# Fitting a minibinder to a mixed surface on CzcR

A protein surface that mixes exposed hydrocarbon with charged groups poses a double problem: a partner must cover the first without cutting the second off from water or another polar contact. This site on the transcriptional activator CzcR from Fundidesulfovibrio was such a surface, with phenylalanines on a helix beside arginine, aspartate and lysine.

Target sequence: MRVLLVEDEIAHRLLMQRSLRDLCQTDVAVNGQEAVAAFELAHKEGEPYDLVLLDLEMPVMDGQQALKAIRSLEKALGVPPGREVPTLVITAHDDQRNVCDAFFKGLATGYLVKPVRMADLRAHMAQLGLA

The starting design was a helical minibinder of 64 residues: QSLVDRQLEFFEKFPHIDRIILVEFIKYLKEELGDDEKVDFENMSIDELKERLKKLYKKYAAQN

Every structure and every verdict on binding here came from prediction, not measurement. Each step mutated the parent sequence, the best design so far, and was compared with it. Mutated positions all belong to the binder.

## Step 1: F25I

F25, on binder helix 2, rested against target V99, C100, F103 and F104. With isoleucine there, the design ranked far lower and was dropped. No reliable bound structure emerged. A short, β-branched side chain probably could not reach across this patch.

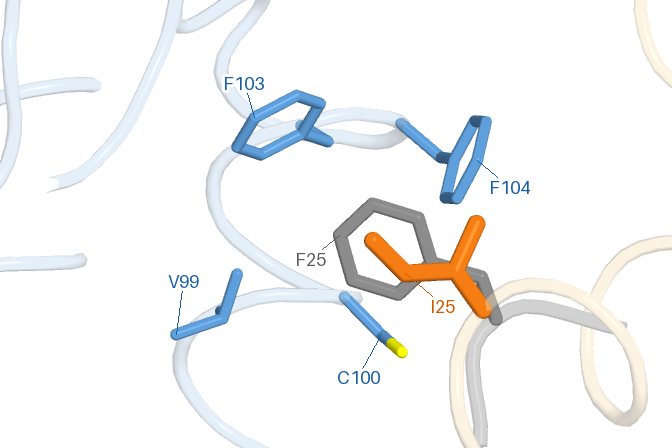
F25I beside target V99, C100, F103 and F104, with the old side chain gray, the new one orange and target residues blue. Here and below, any dashes link polar atoms that lie close in one sampled model; the description keeps to bonds found in a majority of the models.

## Step 2: Y28L

Further along helix 2, Y28 lay against target R97, C100, D101 and F104 and hydrogen-bonded to D101. Leucine ranked far lower, leaving the parent unchanged. Its placement on the target was uncertain, but the loss of both ring and hydroxyl was a plausible cause.

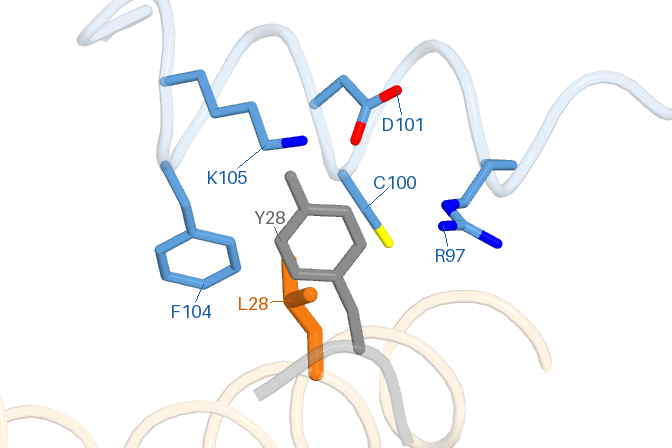
Y28L with target R97, C100, D101, F104 and K105.

## Step 3: R6K and E24T

R6, on helix 1, only grazed target G82, E84, P86 and T109, while E24 on helix 2 touched Q96. The rank held steady, and neither mutation was kept. K6 hydrogen-bonded to the target's G82 backbone and T24 to Q96, while binder I20 lost its Q96 contact. Such peripheral bonds may merely replace bonds to water.

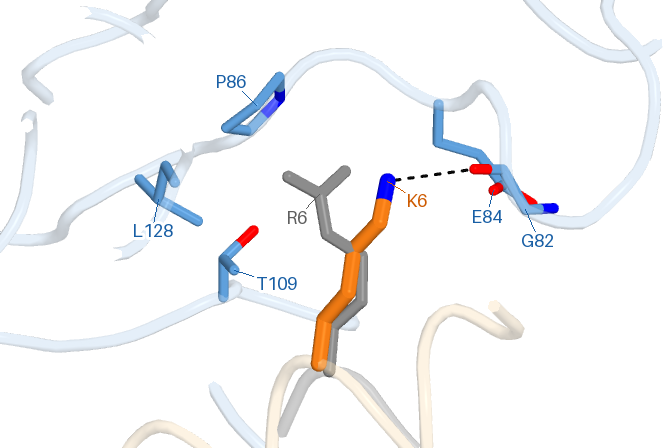
R6K near target G82, E84, P86 and T109.

## Step 4: R6Y and I21F

Here the lightly engaged R6 changed together with helix 2's I21, which contacted target Q96 and Y111. The variant ranked level with the parent sequence and was set aside. Y6 met target T109, Q127 and L128, and F21 extended to T91, H93, V99 and V113. Binder L3 and K13 lost contacts, however, perhaps offsetting the wider coverage.

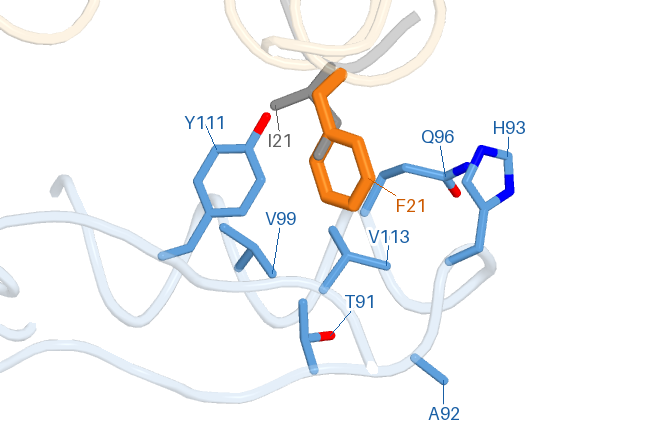
I21F among target T91, H93, Q96, V99, Y111 and V113.

## Step 5: F25Y and Y57M

F25 covered the target patch from V99 to F104, and Y57 on helix 3 touched F104. This pair ranked far lower and was discarded, with no dependable model of the complex. Burying a hydroxyl at position 25 may have been costly, although losing the ring at 57 could also have been responsible.

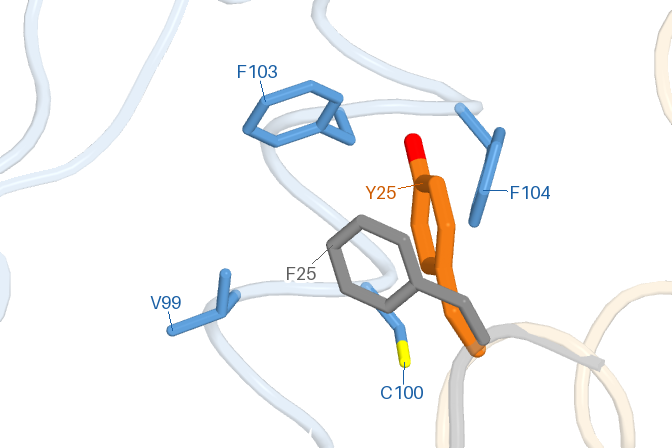
F25Y, overlaid on the earlier design's pose, with target V99, C100, F103 and F104.

## Step 6: F10Y

F10, on helix 1, sat against target F103, G110, Y111 and H124. Tyrosine ranked higher, and this variant became the parent sequence. The ring kept its neighbours and gained hydrogen bonds to H124 and the Y111 backbone. Binder F11 also reached target F104, and I21 reached V99. The hydroxyl probably helped because it found polar partners without sacrificing packing.

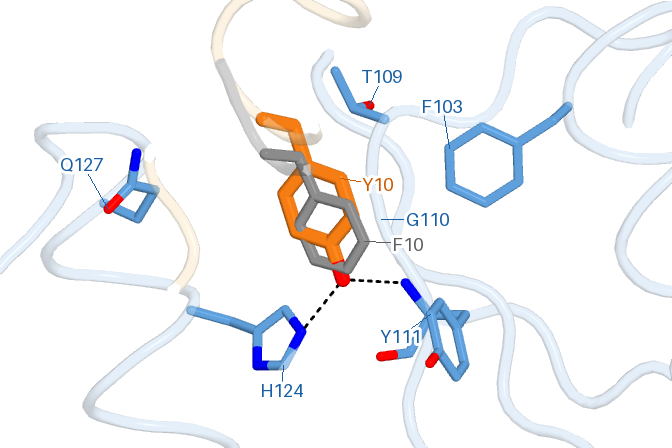
F10Y beside target F103, G110, Y111 and H124.

## Step 7: L3M and I21M

In the new parent, L3 on helix 1 touched target R71, E84 and L107, and I21 touched Q96, V99 and Y111. The two methionines ranked higher, and both were carried forward. M3 retained E84 and L107, and M21 kept the same partners. Flexible chains may have fitted more comfortably, but the contacts did not explain the gain or show which mutation supplied it.

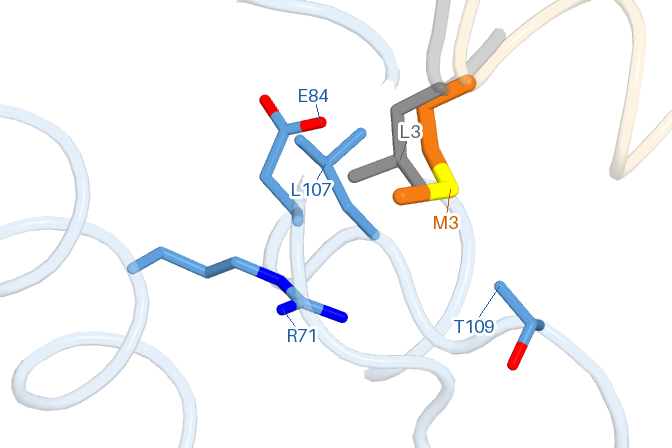
L3M near target R71, E84 and L107.

## Step 8: E9D and H16S

E9 on helix 1 just brushed target Q127, and H16, in the following loop, skimmed Y111 and H124. Shortening both left the rank essentially unchanged, so the parent stayed. D9 and S16 remained marginal, suggesting that these side chains contributed little.

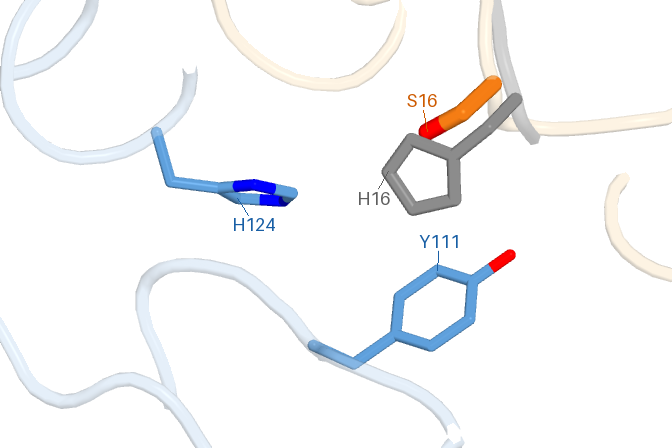
H16S near target Y111 and H124.

## Step 9: I20S

I20, on helix 2, now made only glancing contact with target Q96. Serine ranked neither higher nor lower and was not adopted. It hydrogen-bonded to Q96, probably too exposed a partner to offer much advantage over water.

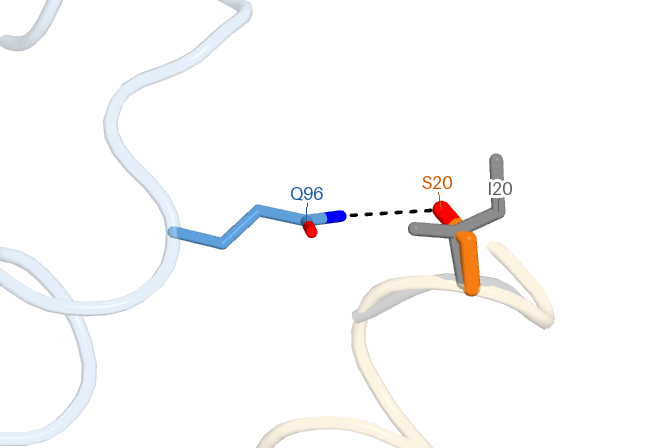
I20S beside target Q96.

## Step 10: Q7I and I20S

The same change at the marginal I20 was paired with one at Q7, a helix 1 residue that touched target F103 and hydrogen-bonded to the F103 and A108 backbones. The result ranked alongside the parent, which was retained. S20 again bonded to Q96, while I7 traded the glutamine's bonds for packing on L107 and binder Y60 met F104. New nonpolar contact may have compensated.

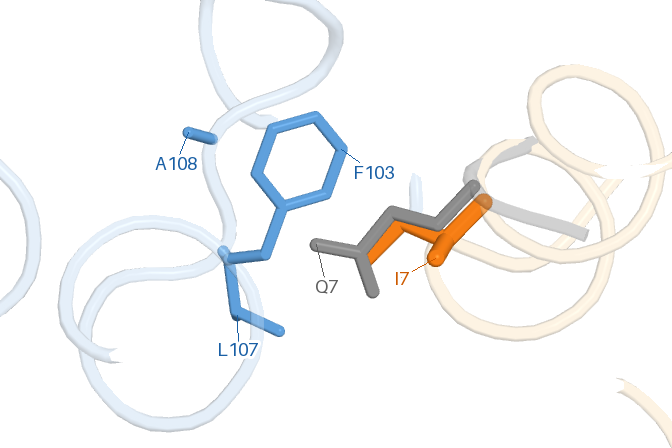
Q7I with target F103, L107 and A108.

## Step 11: F25M

F25 still contacted target V99, C100, F103 and F104. Methionine ranked about the same and was not kept. It lost V99 but held the other three. Its long, unbranched, nonpolar chain apparently stood in for the ring in a way that isoleucine, in the starting design, had not.

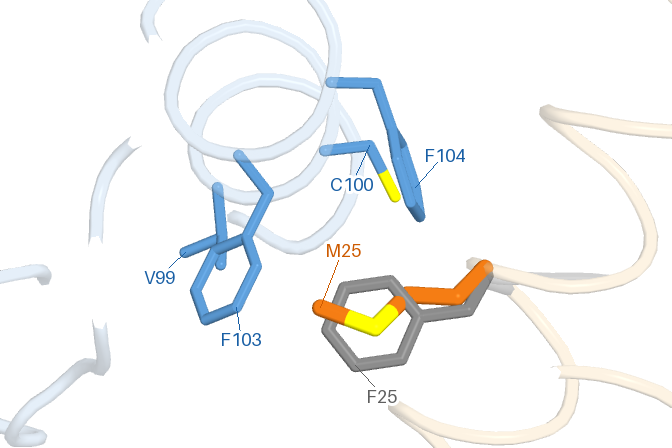
F25M against target V99, C100, F103 and F104.

## Step 12: Y28D

Y28 spanned target R97, C100, D101 and F104, with its hydrogen bond to D101. Aspartate ranked far lower and was rejected. D28 formed a salt bridge with R97 and touched C100, but lost F104 and brought negative charge close to D101. Taken with the leucine result, this suggested that the position needed both a broad ring and a hydrogen-bond donor.

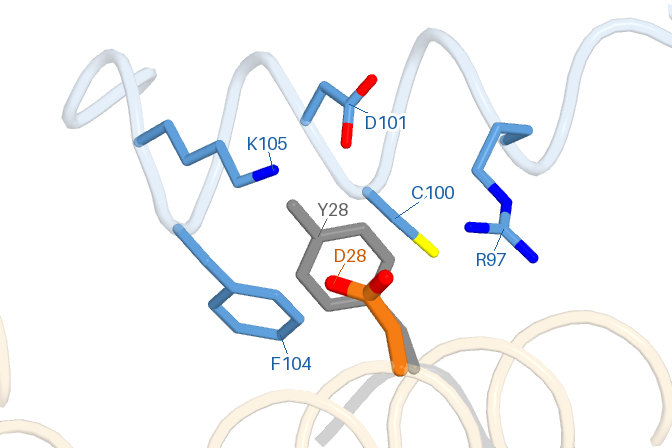
Y28D among target R97, C100, D101, F104 and K105.

## Step 13: M3Q

M3 lay against target E84 and L107. The glutamine variant ranked lower, so methionine stayed. Q3 kept both contacts and even added a hydrogen bond to the L107 backbone. That bond may not have repaid the cost of drawing an amide out of water against a leucine.

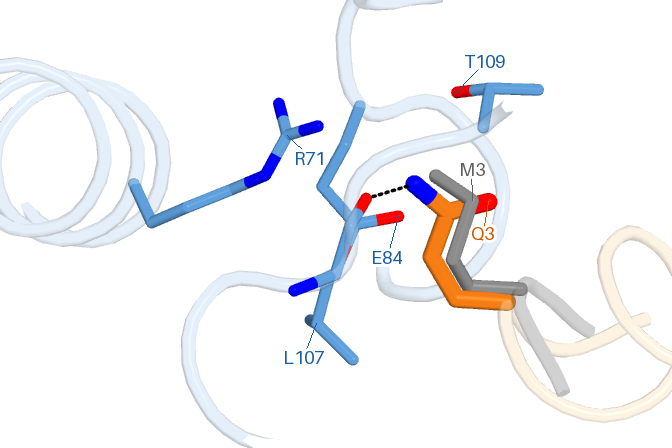
M3Q near target R71, E84 and L107.

## Step 14: E9D and F25M

This step combined changes at E9, at the fringe near target Q127, and F25, on the nonpolar patch. The rank barely moved, and the parent sequence stood. D9 stayed peripheral and M25 again held target C100, F103 and F104, consistent with the earlier tolerance of methionine.

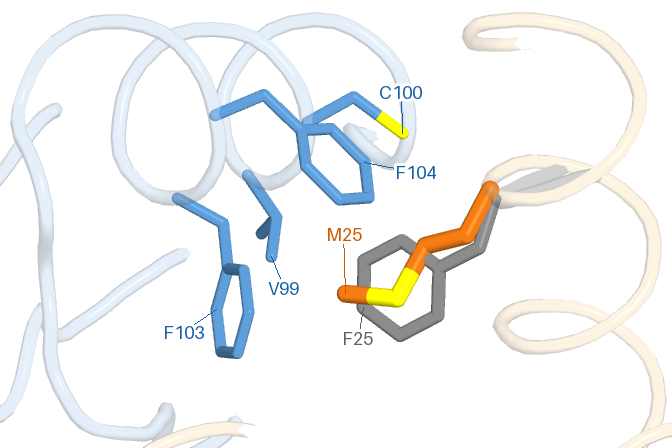
F25M with target V99, C100, F103 and F104.

## Step 15: H16S and Y57F

H16 lightly touched target Y111 and H124, while Y57 leaned on F104. Together the mutations ranked lower and were abandoned. S16 and F57 kept those neighbours, though binder Q7 lost its packing on target F103. Since H16S had been tolerated in step 8, Y57F was the likelier cause, but the contacts showed no role for the missing hydroxyl.

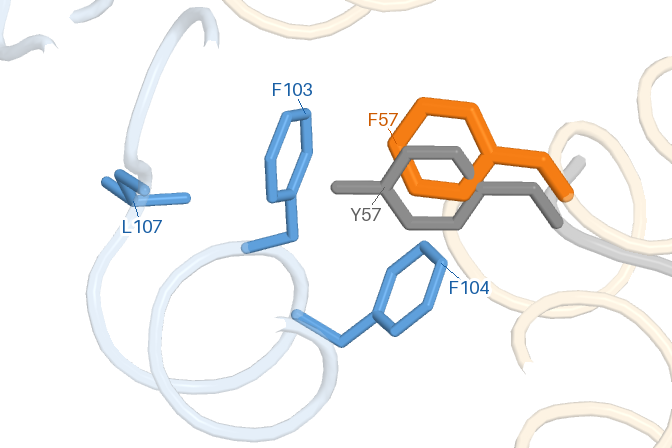
Y57F beside target F103, F104 and L107.

## Step 16: F11D

F11, on helix 1, packed against both target F103 and F104. With aspartate, the design ranked far lower and was not kept. D11 made no persistent target contact, binder Y10 lost F103 and G110, and Q7 lost its bond to the F103 backbone. Replacing the ring with a small charged group probably unsettled the surrounding interface.

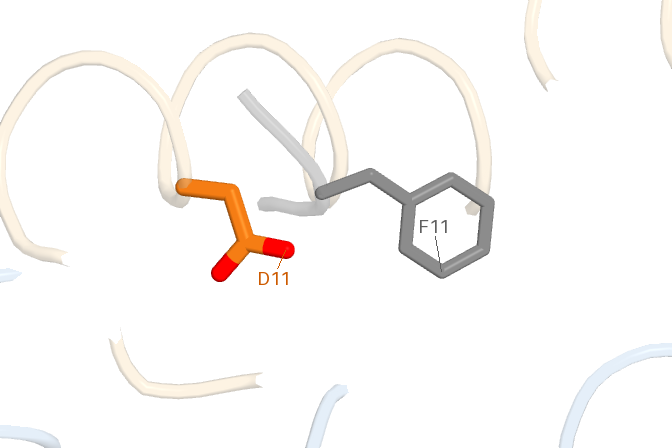
F11D, with the old binder overlaid on the new pose and no target residue close enough to be drawn.

## The final design and the site's preferences

The best design, from step 7, carried L3M, F10Y and I21M. It ranked far higher than the start, with a confidently predicted interface.

Final sequence: QSMVDRQLEYFEKFPHIDRIMLVEFIKYLKEELGDDEKVDFENMSIDELKERLKKLYKKYAAQN

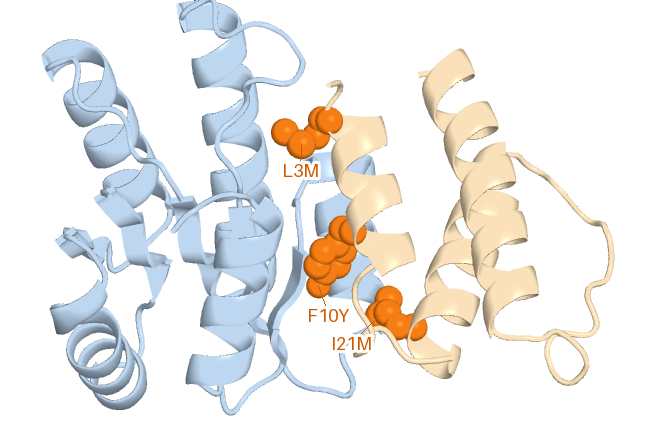
The final complex, with the target pale blue, the binder pale orange and the side chains changed by L3M, F10Y and I21M as orange spheres.

The predictions favored a nonpolar cover for target F103 and F104, supplied by phenylalanine at binder position 11 and phenylalanine or methionine at 25. They favored tyrosine at 10 and 28, where a ring could pack while its hydroxyl found a partner: target H124 and the Y111 backbone for Y10, and D101 for Y28. Methionines at 3 and 21 were preferred as a pair, as was, less certainly, tyrosine at 57. Binder E31 and E32 formed salt bridges with target R97 and K105, but were never varied.

Added hydrogen bonds from positions 6, 20 and 24 brought no predicted gain. The models argued against aspartate at 11 or 28, isoleucine at 25, leucine at 28 and glutamine at 3. Overall, they favored polar groups that added to nonpolar packing over those that replaced it at the heart of the site.